# Side-chain variation in a minibinder against a DUF4387 domain-containing protein

The starting design is a helical minibinder of 75 residues, modelled with its first and fourth helices against the strands and an adjoining helical segment of its target, a DUF4387 domain-containing protein. All structures and mutational effects described here come from computation, not from experiment.

Target sequence: MTTISELCSLVRSKNAGPFVLTFDLMFTNEDNYARVRRTQPLTRSILAQLYKQKEEDIVLVYHDAARAIKASFPRPVYQGELADSDCYGGQQYVPLLSIQVPE

Starting design: SNPAEDLAFLLFEHFMEGKPAAELRRQLIEHKKEVGGSPDMVNLVDRMIRKVDTIPSMKELEEELFELVRDFLDQ

Co-folded model of the target and the binder:
């Protein structure tokens, strides 16, 4: 049983202005990226479910030259209402880390 | 954060946005000022700038730059 966190070398999330949250997952190991690219365990459907977004609002790209995945979607307007006021946005990638990666 | 990891993310943003090589060159020069206390990082950034100056194909440039940064991160 292998998760994204076990294969991924670099992960970040950040705000792209006040209304967009972005995630970058980068894989320095060629074999790990090839496995992730082939199996595509991260999908717009999974992101929509995890972050309560519409699939149509999600941008998801597997970028081979960078050996990386970029995902982005609109951030809720009521950021200040949430108990978790993470204004740096740096820990919002944590739900992605447990996604399982098929052989 | 690790300055070499910052370079990897900088490259990713640049090529995803399709910006011209001249803009990347300016960003690398700025990053070089930020890491000026680390000889290894200055050397890495200088090697990246040289590739920007000598590789005209954006596709080849992207591949070469990512390989350079990944190799640095793996040592």
């Amino acid at each position: 049983m292998t998760t994204i966190s076990e294969l991924c070398s670099l992960v970040r999330s950040k705000n792209a202005g006040p209304f967009v949250l972005t995630f970058d997952l980068m894989f320095t190991n060629e074999d790990n990226y090839a496995r992730v690219r082939r199996t595509q365990p991260l999908t717009r459907s999974i992101l929509a479910q995890l972050y309560k977004q519409k699939e149509e609002d999600i941008v998801l790209v597997y970028h081979d030259a960078a050996r990386a995945i970029k995902a982005s979607f609109p951030r809720p307007v009521y950021q200040g209402e949430l108990a978790d006021s993470d204004c740096y946005g740096g820990q919002q990638y944590v739900p992605l880390l447990s996604i399982q990666v098929p052989e | 954060s690790n300055p070499a990891e910052d370079l990897a993310f900088l490259l990713f943003e640049h090529f995803m946005e399709g910006k011209p090589a001249a803009e990347l060159r300016r960003q690398l020069i700025e990053h070089k000022k930020e890491v000026g206390g680390s000889p290894d990082m200055v050397n890495l950034v200088d090697r990246m700038i040289r590739k920007v100056d000598t590789i005209p194909s954006m596709k080849e440039l992207e591949e070469e730059l990512f390989e350079l940064v990944r190799d640095f991160l793996d040592q």

On binder helix 1, A8, F9 and F12 gather around target M26, while E13 pairs with target R12 and K14. Helix 4 lays F66 against target M26, A65 and A66, and reaches target T28 with R70 and L73. Each trial is compared with the parent sequence, the best design up to that point.

## Trial 1: E to M at position 13, D to S at position 74

Binder E13 forms salt bridges with target R12 and K14, whereas D74 only grazes target T28. The pair is predicted to be strongly deleterious and yields no reliable pose. Methionine cannot form those salt bridges, which may contribute.

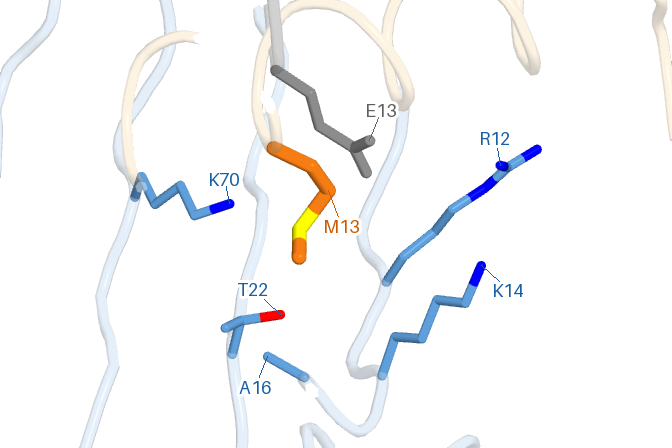
E to M at position 13 near target R12 and K14, with the old side chain gray, the new one orange and target residues blue. These views use one predicted model apiece and draw its polar contacts as dashes; the discussion ignores those that don't recur across predictions.

## Trial 2: F to I at position 9, M to R at position 16

Binder F9 covers target L10, R12, D24 and M26, and M16 rests on target V61, H63 and K70. The variant comes out far behind in the prediction, its placement uncertain. Isoleucine probably covers less surface, and arginine may repel target K70.

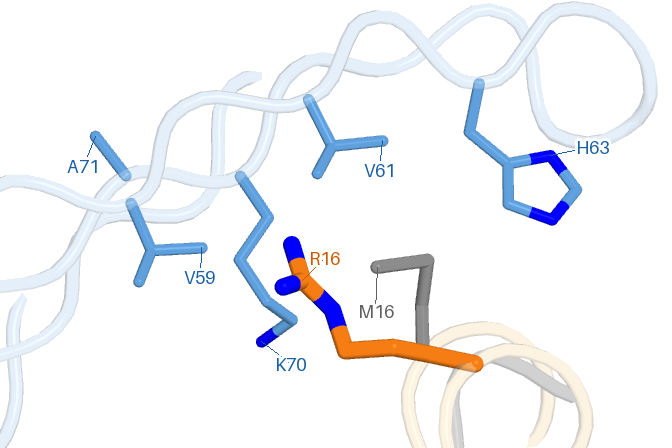
M to R at position 16, superimposed on the earlier design's pose, near target V61, H63 and K70.

## Trial 3: E to R at position 5, F to D at position 9, R to F at position 70

Binder E5 and F9 share target L10, while R70 contacts target T28, R67 and the A65 backbone. A strongly deleterious effect is predicted, with no dependable binding geometry. One plausible cause is the aspartate, which replaces a hydrophobic ring near acidic target D24.

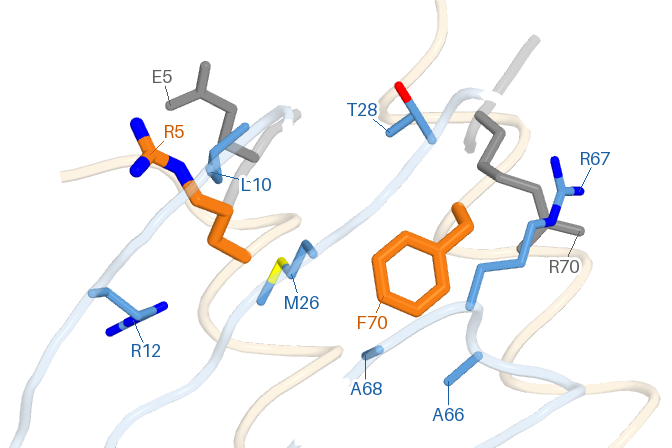
R to F at position 70 and E to R at position 5, with target L10, T28 and R67.

## Trial 4: E to D at position 13, L to I at position 73

Binder E13 bridges target R12 and K14, and L73 leans on target T28. Together the mutations are predicted to be strongly beneficial, and both enter the parent sequence. D13 and I73 keep the same partners, so the contacts do not explain the gain.

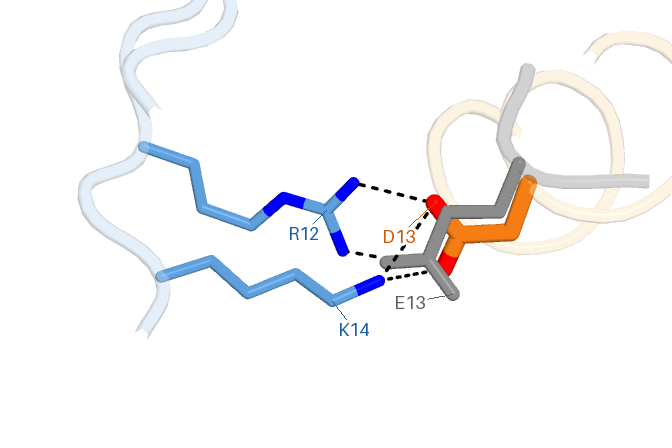
E to D at position 13, beside target R12 and K14.

## Trial 5: F to I at position 9, F to Q at position 12, R to N at position 70

Binder F9 and F12 flank target M26, F12 also spans target D24, H63, A66, A68 and K70, and R70 meets target T28 and R67. The prediction puts this variant far behind. It cannot be placed reliably, perhaps because two aromatic rings disappear at once.

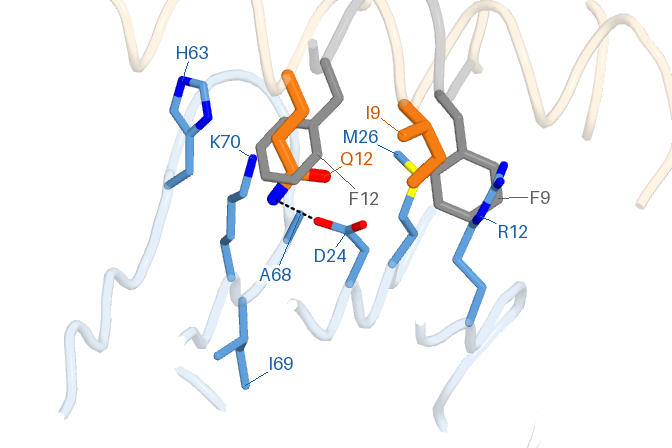
F to Q at position 12 and F to I at position 9, with target R12, M26 and H63.

## Trial 6: F to W at positions 9 and 12, D to N at position 13

Both binder phenylalanines lie on the target strands, beside the salt bridges from D13 to target R12 and K14. The combination is predicted to be strongly deleterious. The tryptophans retain the old contacts, and W12 hydrogen-bonds to target D24, but N13 has only a hydrogen bond to target R12. Lost charge, added bulk or both could be responsible.

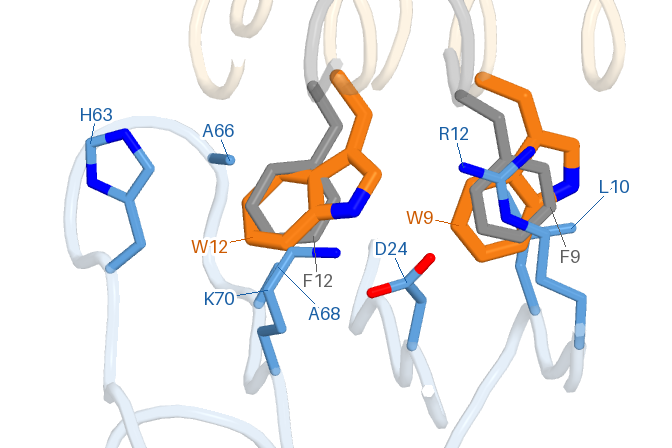
F to W at positions 9 and 12, with target L10, D24 and H63.

## Trial 7: E to Q at position 62, R to Q at position 70, D to K at position 74

Binder E62, R70 and D74 hydrogen-bond to target H63, the A65 backbone and T28, respectively. This set falls far behind in the prediction. Q62 keeps its contacts, Q70 bonds to target A66 and R67, and binder E67 gains a salt bridge with target R67. However, K74 loses the hydrogen bond and binder F66 leaves target M26, which may outweigh those gains.

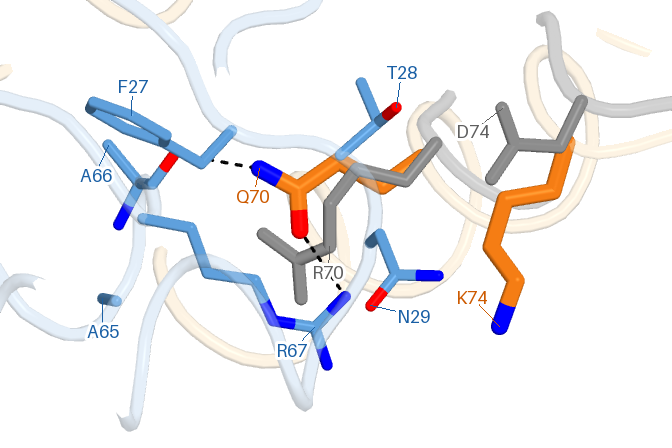
R to Q at position 70 and D to K at position 74, with target T28, A66 and R67.

## Trial 8: F to G at position 9

Binder F9 lies across target L10, V11, R12 and M26. Its removal is predicted to be strongly deleterious, leaving no credible pose. This single mutation suggests that the ring anchors the interface, although glycine may also loosen the helix.

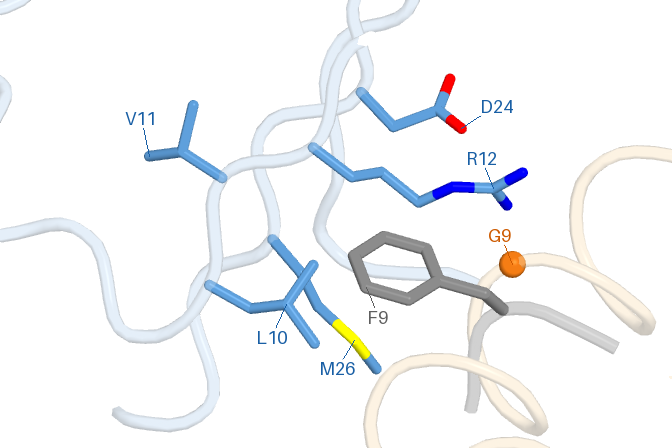
F to G at position 9, with target L10, V11, R12 and M26.

## Trial 9: R to P at position 70

Binder R70 touches target T28 and bonds to the A65 backbone, but sits close to positively charged target R67. Proline comes out ahead in the prediction and joins the parent sequence. P70 touches only target T28, while binder E67 gains a salt bridge with target R67. Relief of repulsion plausibly outweighs proline's usual cost in a helix, though the same bridge did not rescue the combined mutations of trial 7.

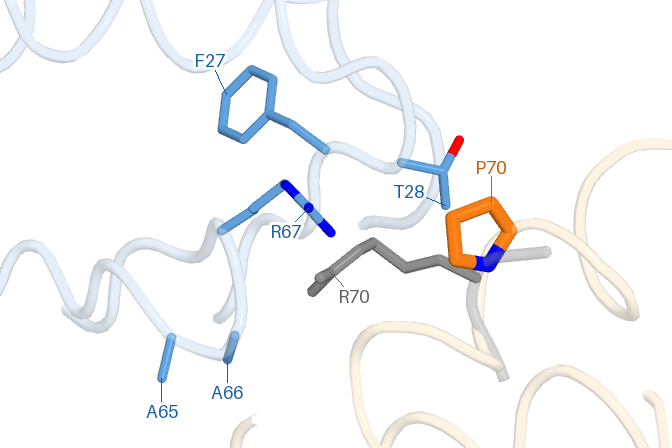
R to P at position 70, with target T28, A65 and R67.

## Trial 10: F to L at position 9, E to K at position 67

Binder F9 contacts target L10, V11, R12, D24 and M26, and E67 pairs with target R67. The predicted effect is strongly deleterious. L9 reaches only target L10 and R12, and K67 finds no stable partner, so both packing and charge pairing probably suffer.

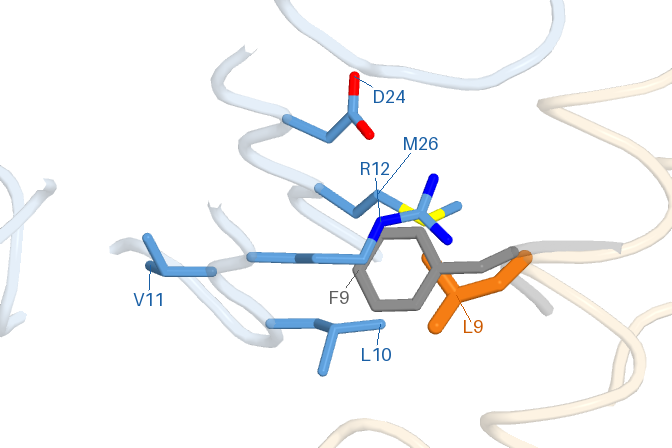
F to L at position 9, with target L10, R12 and M26.

## Trial 11: F to H at position 12, E to L at position 67, D to L at position 74

Binder F12 sits against target H63, A68 and their neighbours, E67 pairs with target R67, and D74 bonds to target T28. The variant ends far behind in the prediction, without a trustworthy pose. The leucines cannot replace those polar interactions, and histidine may be too polar for its site.

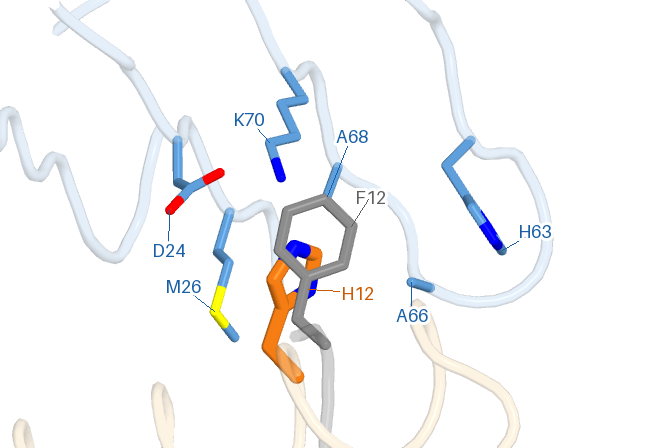
F to H at position 12, with target D24, H63 and A68.

## Trial 12: E to D at position 5, P to F at position 70, D to N at position 74

Binder E5 touches target L10, while P70 and D74 both meet target T28. These mutations are predicted to be beneficial, and all pass into the parent sequence. D5 stays on target L10, F70 spreads over target T28, A66 and R67, and N74 hydrogen-bonds to both the side chain and backbone of target T28. Broader contact from helix 4 is a likely reason, though no mutation is tested alone.

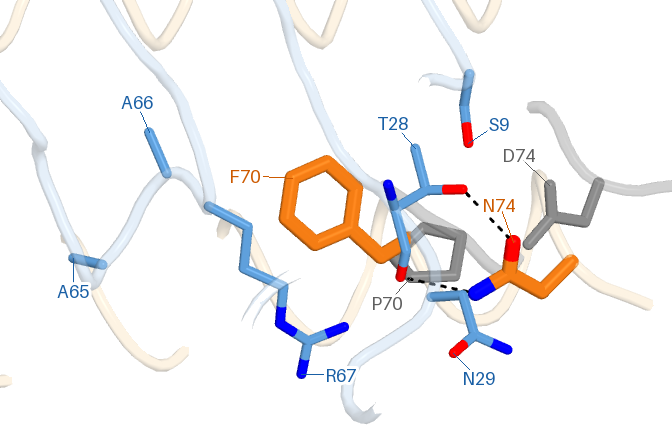
P to F at position 70 and D to N at position 74, with target T28, A66 and R67.

## Trial 13: F to L at position 9, E to K at position 67

In the new parent sequence, F9 covers target L10, V11, R12 and M26, and E67 still pairs with target R67. The variant comes out behind in the prediction, though by less than in trial 10. L9 again loses target V11 and M26, and K67 loses the salt bridge, suggesting the same causes.

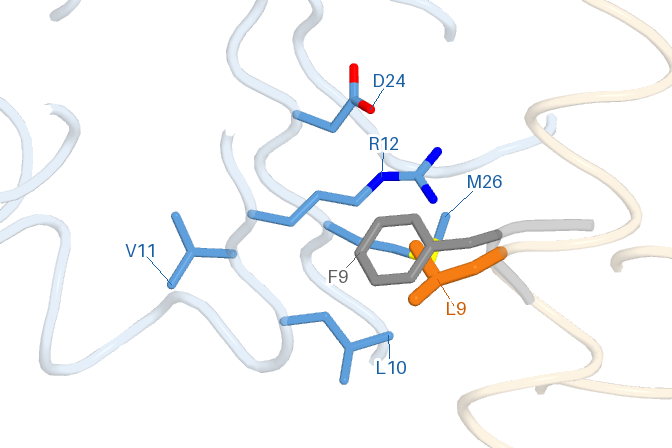
F to L at position 9, with target V11, R12 and M26.

## Trial 14: A to K at position 8, F to L at position 9

Binder A8 and F9 both touch target M26. Replacing them is predicted to be strongly deleterious. K8 adds a hydrogen bond to target T28, but L9 loses target V11 and R12, and binder F66 leaves target M26. The new bond apparently cannot offset the thinner packing.

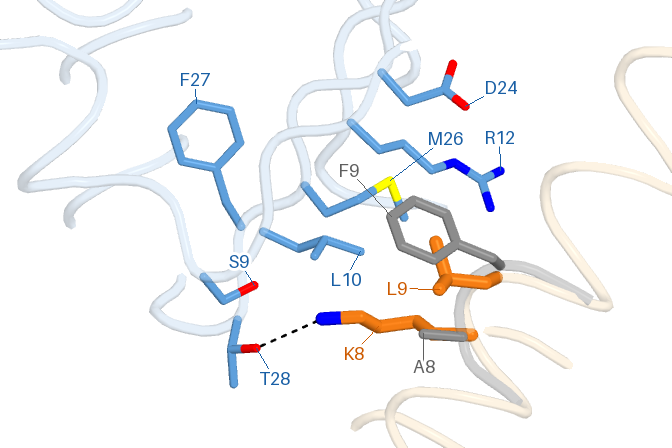
F to L at position 9 and A to K at position 8, with target L10, M26 and T28.

## Trial 15: F to V at position 12, F to L at position 66, N to Q at position 74

Binder F12 and F66 share target M26 and A66, and N74 bonds to target T28. In the prediction, the variant trails far behind. Q74 preserves those bonds, but V12 retains only target M26 and A68, and L66 only target A66. The smaller side chains probably leave the interface underfilled.

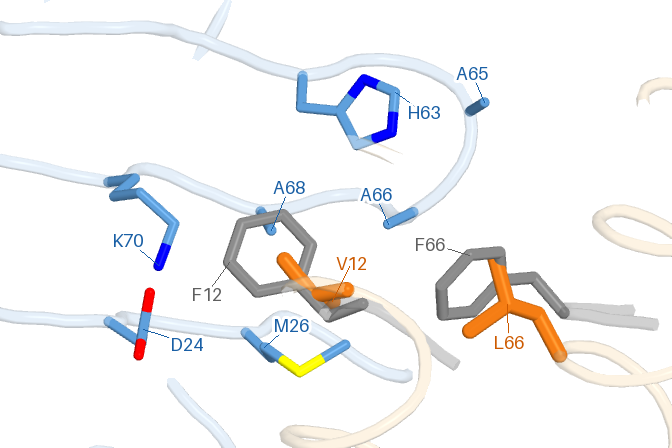
F to V at position 12 and F to L at position 66, with target M26, A66 and A68.

## Trial 16: A to G at position 8, F to W at position 12

Binder A8 rests on target M26, and F12 on the patch around target D24, H63 and A68. The pair is predicted to be strongly deleterious. G8 scarcely reaches target M26, while W12 keeps the ring's contacts and hydrogen-bonds to target D24. Glycine may weaken packing and the helix, or tryptophan may fit poorly despite its contacts.

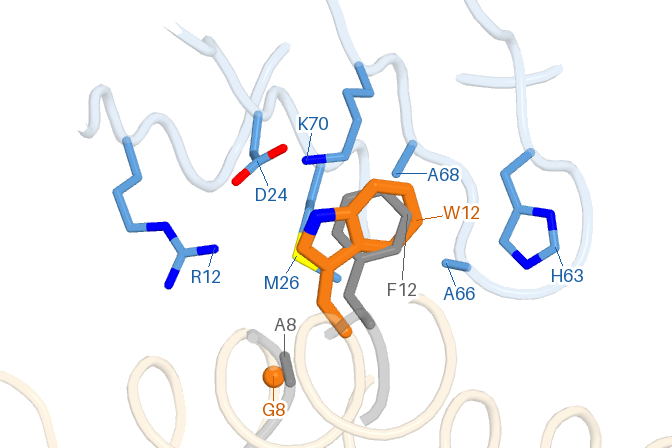
F to W at position 12 and A to G at position 8, with target D24, M26 and H63.

## The resulting design

The best design overall comes from trial 12 and is far ahead of the start in the prediction, with a confidently modelled interface. Its changed residues are D5, D13, F70, I73 and N74.

Final design: SNPADDLAFLLFDHFMEGKPAAELRRQLIEHKKEVGGSPDMVNLVDRMIRKVDTIPSMKELEEELFELVFDFINQ

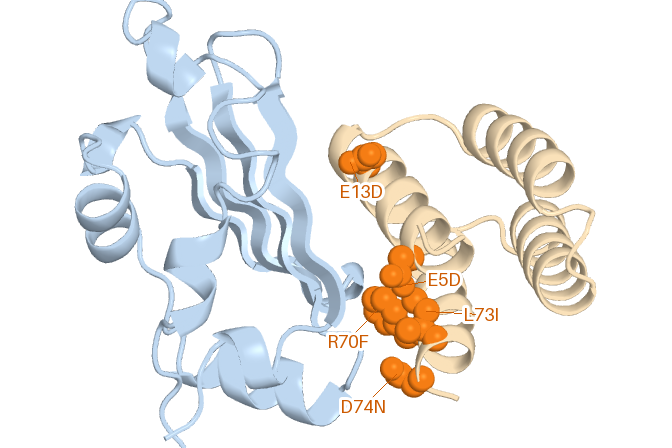
The final complex, with the target pale blue, the binder pale orange and side chains that differ from the start as orange spheres.

The predictions favor a hydrophobic centre of binder F9, F12 and F66, together with A8, around target M26. The evidence is most direct for F9, as the others change only in combination. At the edges, they favor acidic side chains: aspartate at position 13 facing target R12 and K14, and glutamate at position 67 facing target R67. Near target T28, the preferred combination is a nonpolar residue at binder position 70 and a hydrogen-bonding one at position 74.

The features to avoid, by the same predictions, are smaller or polar replacements for the central rings, tryptophan at positions 9 and 12, glycine on the contact face of helix 1, loss of the negative charge at position 13, and positive charge beside target R67.